User: The target is a phosphoesterase: MIIGIISDTHDNVPYIKKAIQRLKEEHVKLVLHAGDYIAPFTAKPYAELDVSLIGVFGNNCAETELLQRVYAEVGCDLRGYFTEVKADGLKIALFHGHRKQDLDRAYGGGYDVIVRGHTHKSSIGLENGVLVINPGEVCGYLYGTNSIAFLDTEKRTAWISELS

The starting minibinder is: MSEEQKEEIIELLLKFFRSEGGFSEKTIRMYIRNIRRMLEREKSPETLLEIIEEMLDYYPGTGEKYLEKIRDRLQ

Here is the predicted structure of the unmutated complex.
């Protein structure tokens, strides 16, 4: 299956909408959000996703209980600061990257894939057999770029897609 | 948009978030810090207004008052 991966959306609703359209065009079966949404009003565009979204909190996630409830109303499941996702036999760690304990858990936990954000810089790398994916920033506020990522669970490959 | 216009918009949004209640000052500062970045990076007044409209429409009874004032400053 194709998994969509986004992060660091930072209230940029126009680019959140562009990300959602790009995810739908790829026919993703699941979306992972690595955090930093930021405020509750940003949930509304995700009602247009026709697949599940699993997310984690970032370092800019105040009012986490409210955020979790509001995102749940649009079919998005925010699962604290770290979660494990299984897809096609892959064990995936999902976290933002701002907490050292999450980094330690992910890199020490025998995962096939690590999905993270926080740095706003997109990257895909293979480290000791672990596929490490940072989709970059949707918002464009740190580096002037707007990107998302995709994971092919069958091929065990990933790629970055810039939003236009 | 001038630095003065940016600060006027920030002050309006501060008043809005404080008037809503239920947010700590820490939460308000976090929201405003991101809005400052947005005002510095986004050059399109139309895009800024879209984001601020979505933000304030989330609070329909209170947000409309502040939206009109912010729209006037974004001209």
């Amino acid at each position: 299956m194709i998994i969509g991966i986004i992060s660091d959306t930072h209230d940029n609703v126009p680019y959140i909408k562009k990300a959602i359209q790009r995810l739908k065009e790829e026919h993703v079966k699941l979306v992972l959000h690595a955090g930093d949404y930021i405020a509750p009003f940003t949930a509304k565009p995700y009602a247009e996703l026709d697949v599940s979204l699993i997310g984690v909190f970032g370092n800019n996630c105040a009012e986490t209980e409210l955020l979790q409830r509001v995102y749940a109303e649009v079919g998005c499941d925010l699962r604290g600061y770290f979660t494990e996702v299984k897809a096609d036999g892959l064990k995936i760690a999902l976290f933002h990257g701002h907490r050292k304990q999450d980094l330690d858990r992910a890199y020490g936990g025998g995962y096939d894939v690590i999905v993270r954000g926080h740095t706003h810089k997109s990257s895909i790398g293979l480290e000791n057999g672990v596929l490490v994916i940072n989709p970059g920033e949707v918002c464009g506020y740190l580096y002037g770029t707007n990107s998302i990522a995709f994971l092919d669970t069958e091929k065990r490959t990933a790629w970055i897609s810039e939003l236009s | 948009m001038s630095e003065e216009q940016k600060e006027e918009i920030i002050e309006l949004l501060l008043k809005f978030f404080r008037s809503e209640g239920g947010f700590s000052e820490k939460t308000i500062r976090m929201y405003i810090r991101n809005i400052r970045r947005m005002l510095e990076r986004e050059k399109s007044p139309e895009t800024l207004l879209e984001i601020i409209e979505e933000m304030l429409d989330y609070y329909p009874g209170t947000g409309e008052k502040y939206l009109e004032k912010i729209r006037d400053r974004l001209q």

Advisor: All structures and binding effects discussed here are computed predictions, not measurements.

User: Before I order the binder with T47D, does that change hurt binding?

Advisor: No, it is predicted to help, making this variant the current lead. On helix 3, threonine only grazes target P14, whereas aspartate rests against it. Binder E54 also switches its salt bridge from target K17 to K44, so either effect may contribute.

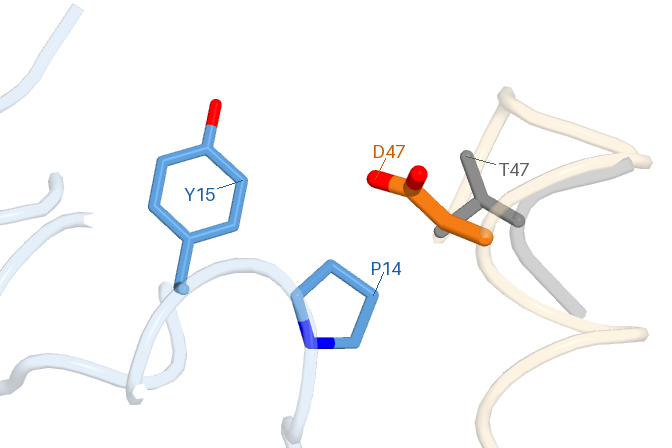
T47D near target P14 and Y15, with the old side chain gray, the new one orange and target residues blue. The close-ups each come from a single predicted structure, whose polar contacts are dashed; the description keeps to bonds found in a majority of the models.

User: Does R33S+D47Y+I51W make this a better binder?

Advisor: No, a far worse one in the prediction. The lead's R33 hydrogen-bonds to target N60, while D47 and I51 meet target P14. The variant has no reliable placement, so crowding by the two aromatic side chains is only a guess.

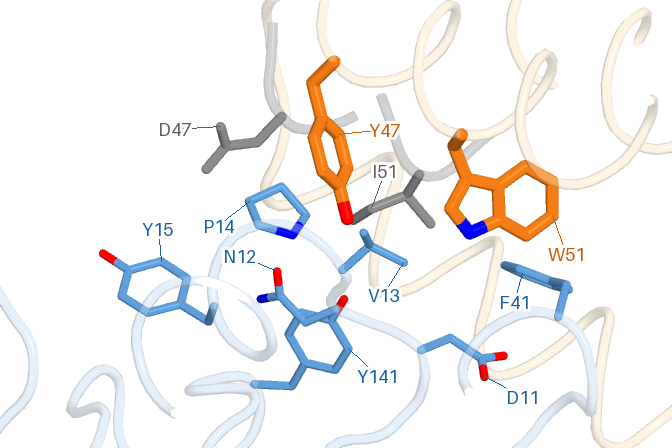
I51W and D47Y near target N12, P14 and F41.

User: Is Y31R+E42Q+I51N worth pursuing?

Advisor: No, it should bind much worse. Binder position 31 loses target I38, and loop position 42 loses its faint contacts. N51 hydrogen-bonds to the target backbone at D11 and V13 but gives up N12 and F41, suggesting that these polar bonds cannot replace the lost packing.

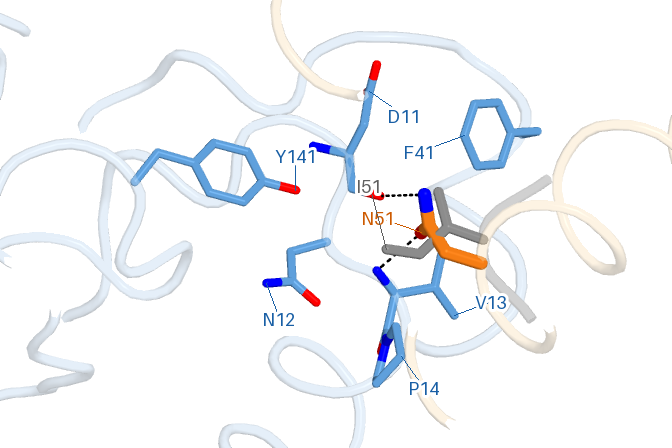
I51N near target D11, V13 and P14.

User: Could Y58F weaken the interaction?

Advisor: Unlikely; predicted binding stays similar, and the lead keeps tyrosine. Either ring on helix 3 lies against target P40 and F41, with phenylalanine also reaching V70, so the hydroxyl appears dispensable.

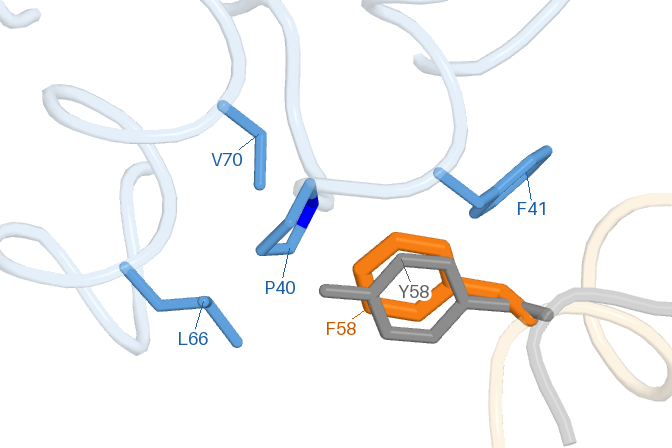
Y58F beside target P40, F41 and V70.

User: Compared with the current lead, does K26R improve binding?

Advisor: No, computed binding is on a par, so it is not kept. Lysine on helix 2 makes no lasting contact and arginine merely brushes target A62, suggesting a peripheral position.

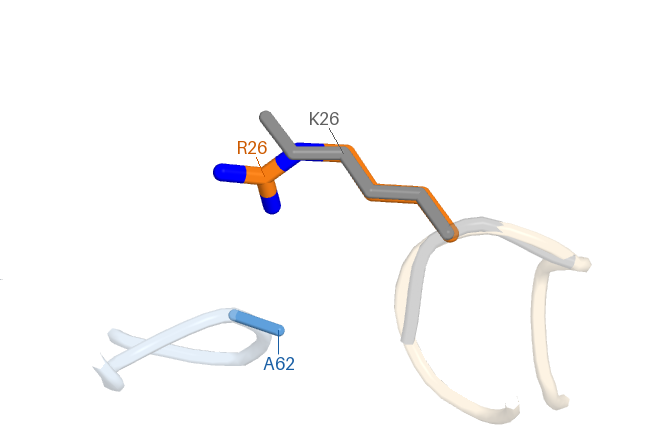
K26R near target A62.

User: Is F23D+R37G+I51A expected to keep, gain or lose binding?

Advisor: It is expected to lose a great deal. Glycine removes the binder side chain that covers target Y141 and L142, alanine no longer reaches target N12 or F41, and aspartate loses a faint touch on target E63. The binder shifts, separating its T27 from target A62 and E63.

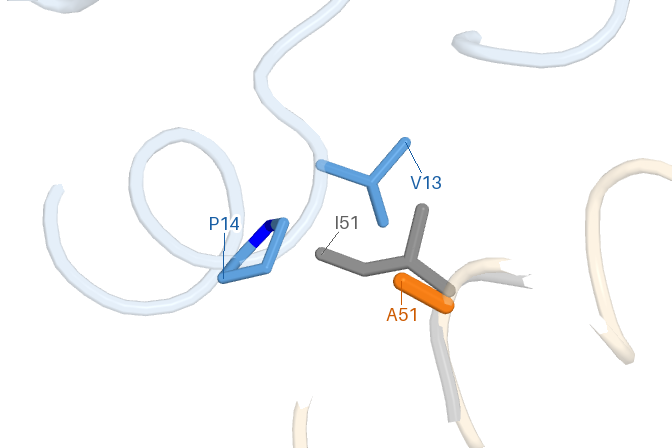
I51A near target V13 and P14, with the old binder laid onto the new pose.

User: Before I order N34V+R41M+E54I, does it hurt binding?

Advisor: Yes, predicted binding suffers badly. On helix 2, valine loses N34's hydrogen bonds to target H10 and D11, and methionine loses R41's to the target backbone at Y141 and L142. Isoleucine preserves binder E54's packing but cannot form its salt bridge with target K44.

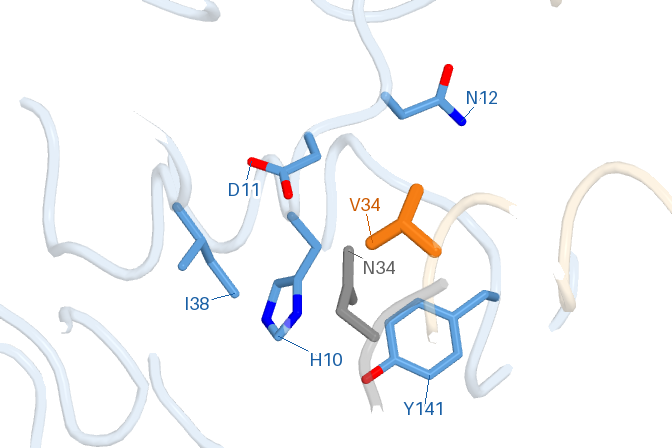
N34V near target H10, D11 and I38.

User: Does Y31D+R33K+Y58F make a better binder?

Advisor: No, it is modelled as far worse. Binder position 31 trades packing against target I38 and A39 for a negative charge near target D11, and K33 loses the bond to target N60. Since Y58F alone is neutral, the other changes are the likelier causes.

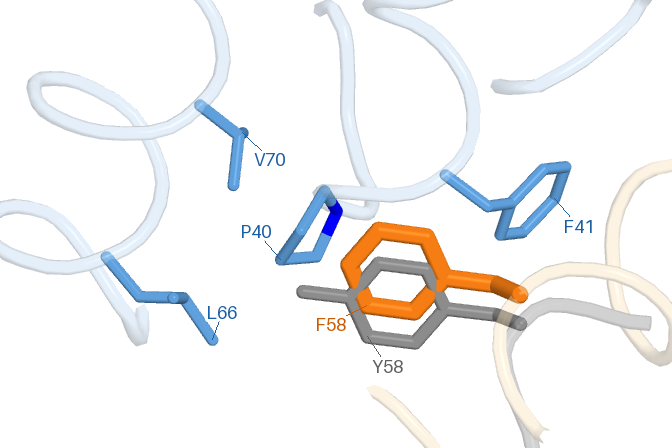
Y58F near target P40, F41, L66 and V70.

User: Is M55H worth pursuing?

Advisor: No, its computed binding is much weaker. Methionine on helix 3 leans on target F41. Histidine keeps that contact and adds a hydrogen bond to target D11, but burying a rigid polar ring may cost more than the bond returns.

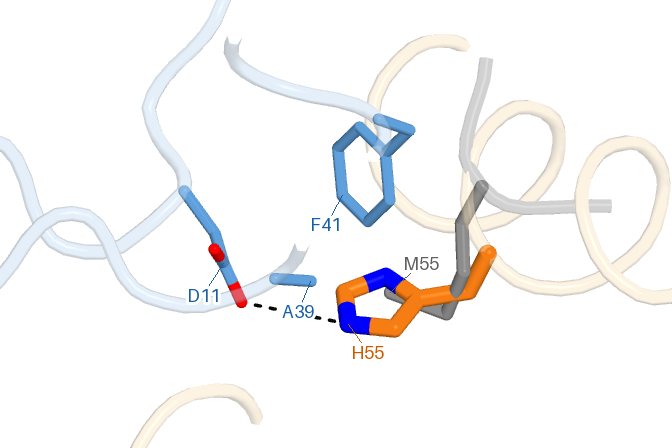
M55H beside target D11, A39 and F41.

User: Could R41Q weaken the interaction?

Advisor: Yes, it is predicted to. Arginine hydrogen-bonds to the target backbone at Y141 and L142. The shorter glutamine still holds Y141 but misses L142, which probably explains the decline.

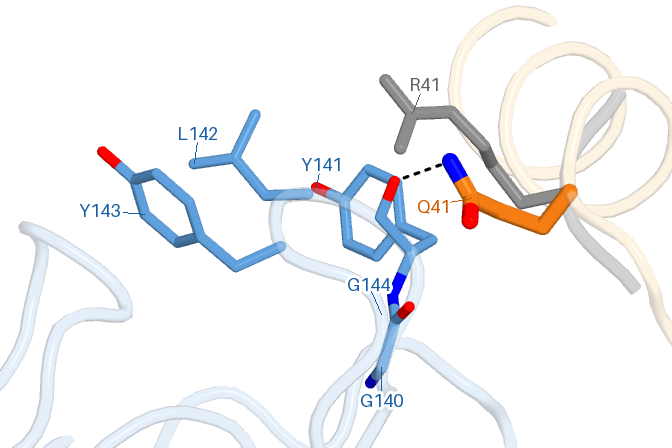
R41Q beside target Y141 and L142.

User: Does N34T+M38W+M55Y improve on the current lead?

Advisor: No, predicted binding declines sharply. The changes replace the binder's hydrogen-bond partner for target H10 and D11 and put bulky rings where methionines meet target Y141 and F41. No dependable bound arrangement emerges, leaving the cause unresolved.

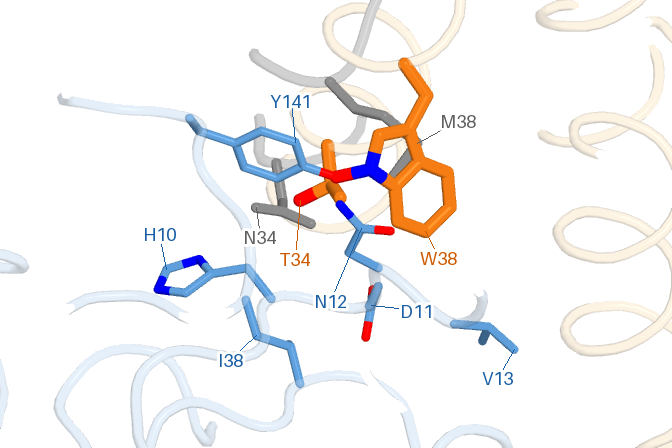
N34T and M38W near target H10, D11 and Y141.

User: Should Y31L+R37M+R41Y keep, gain or lose binding?

Advisor: A large loss is expected. Leucine falls short of target I38, and the new tyrosine touches target Y141 without arginine's backbone bonds. Binder M37 still covers target Y141 and L142, making it the least obvious suspect.

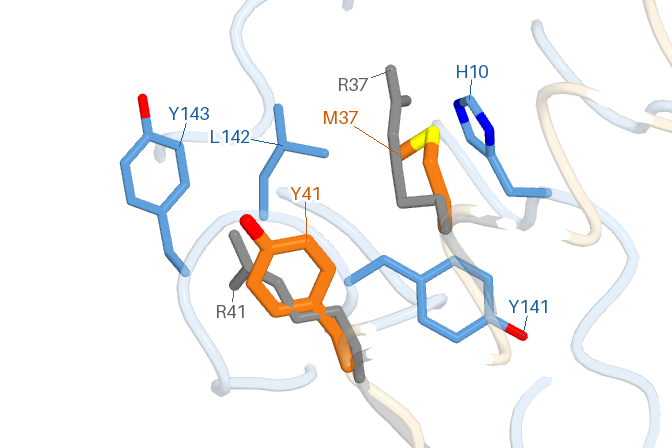
R41Y and R37M near target Y141 and L142.

User: Before T27R goes on my order sheet, does it hurt binding?

Advisor: Yes, severely, according to the prediction. Threonine on helix 2 nestles against target A62 and E63 and hydrogen-bonds to E63. Arginine might seem suited to that acidic neighbor, yet the variant cannot be placed with confidence. Perhaps the site needs a short side chain.

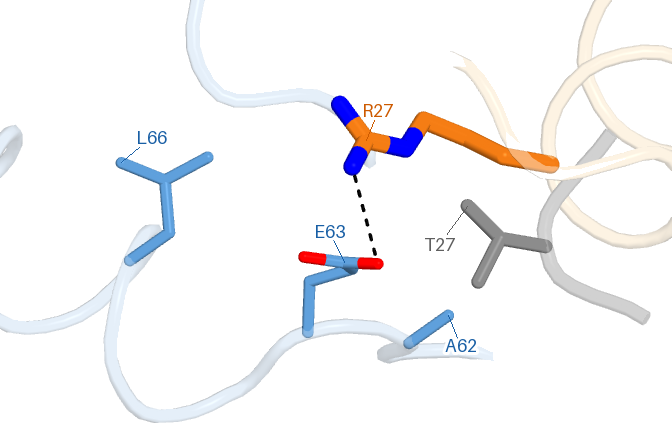
T27R near target A62, E63 and L66.

User: Does M38N make a better binder?

Advisor: No, a much poorer one is predicted. Asparagine on helix 2 gains a hydrogen bond to the backbone of target H10 but loses methionine's contact with target Y141. Nonpolar packing against that residue seems more valuable.

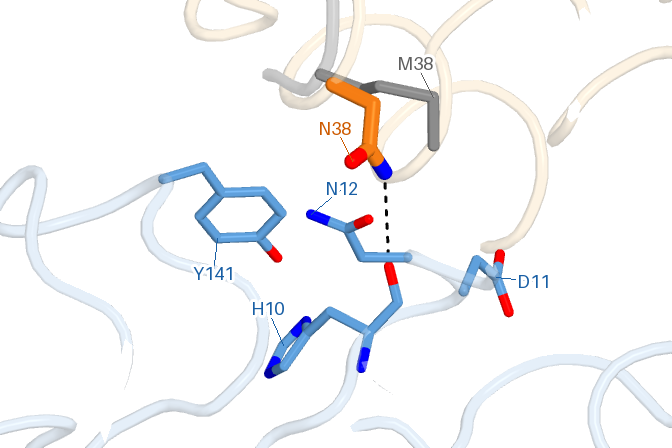
M38N near target H10 and Y141.

User: Is R37W worth pursuing?

Advisor: Not for binding, which is modelled as about the same, so the lead stands. Tryptophan keeps arginine's contacts with target Y141 and L142 and adds H10 and H120. Binder N34 and E54 lose target I38 and V13, respectively, possibly offsetting the gain.

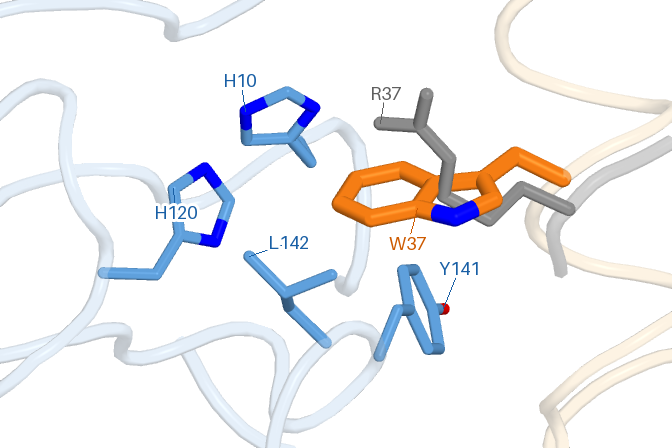
R37W among target H10, H120, Y141 and L142.

User: Could M30Y+E50K+I51V weaken the interaction?

Advisor: Yes, the predicted weakening is large. Reversing the charge at binder position 50 removes its salt bridge with target K17 and its contact with P14. Tyrosine also loses target N60 and valine loses target N12, so no single change can be blamed.

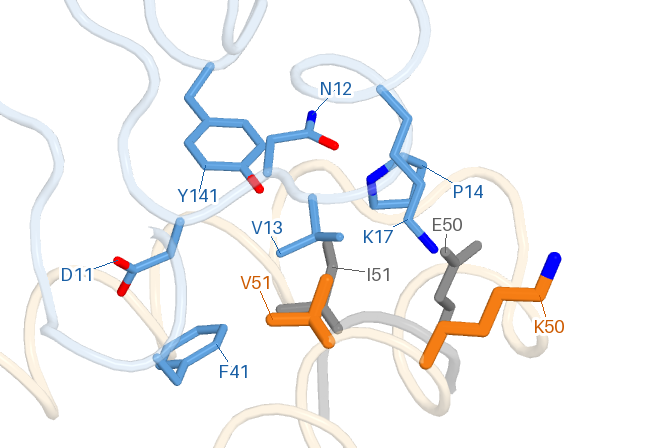
I51V and E50K near target N12, P14 and K17.

User: Does R41S+E42P+D47T bind better than the current lead?

Advisor: No, computed binding declines. Serine lacks arginine's bonds to the target backbone, threonine lets go of target P14, and proline only skims the target loop around Y141. Binder E50 also loses its salt bridge, and a new hydrogen bond from binder K43 to target N146 apparently cannot compensate.

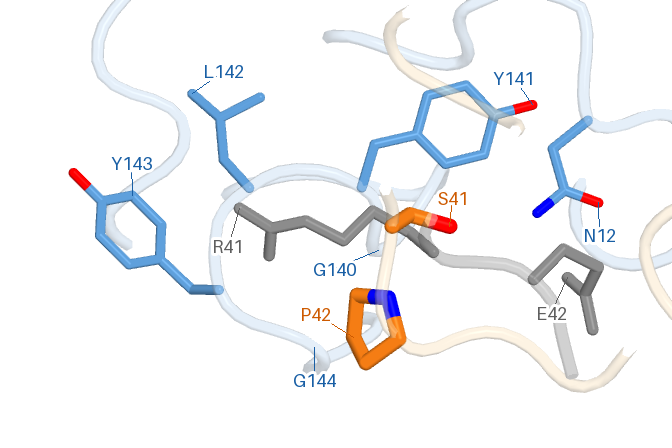
R41S and E42P near target G140, Y141 and G144.

User: Is M30I+R37M+L48I expected to keep, gain or lose binding?

Advisor: It is expected to gain, and becomes the current lead. On helix 2, I30 meets target N60 and A62 just as methionine does, while M37 keeps target Y141 but loses L142. Position 48 on helix 3 has no persistent target contact either way. These contacts do not explain the gain or single out a change.

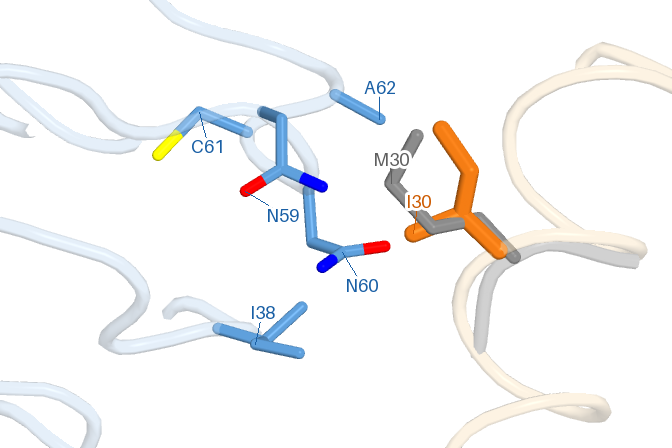
M30I near target I38, N60 and A62.

User: Which design is best overall?

Advisor: The variant with M30I+R37M+T47D+L48I, predicted to bind far better than the start: MSEEQKEEIIELLLKFFRSEGGFSEKTIRIYIRNIRMMLEREKSPEDILEIIEEMLDYYPGTGEKYLEKIRDRLQ

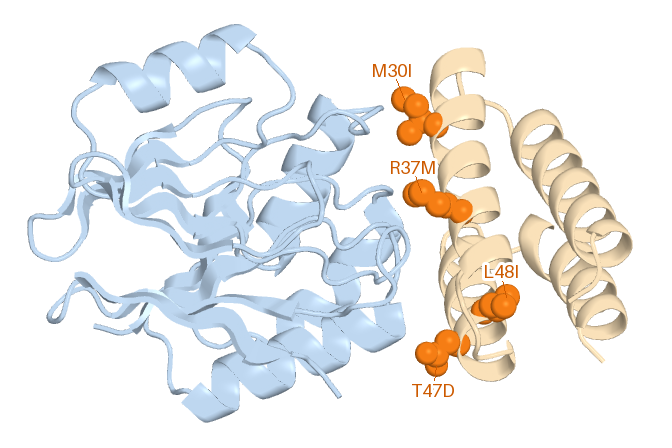
The final complex, with the target pale blue, the binder pale orange and the changed side chains as orange spheres.

User: What does this target want from a binder?

Advisor: On binder helix 2, the predictions favor well-placed hydrogen bonds: a compact T27 for target E63, N34 for target H10 and D11, and a long R41 for the target backbone at Y141 and L142. Around these, they favor binder Y31 against target I38 and A39, and a nonpolar M38 against target Y141.

On helix 3, they favor hydrophobic I51 and M55 against target P14 and F41, respectively, an aromatic ring at 58, and acidic side chains at 47, 50 and 54, by target P14, K17 and K44. Support for binder positions 31, 34, 50, 51 and 54 comes only from combined changes, while positions 26 and 37 show some tolerance.

The predictions argue against a long side chain at binder position 27, a shortened one at 41, polar replacements at 38 or 55 even when they add a hydrogen bond, and probably like charges near target D11 or K17.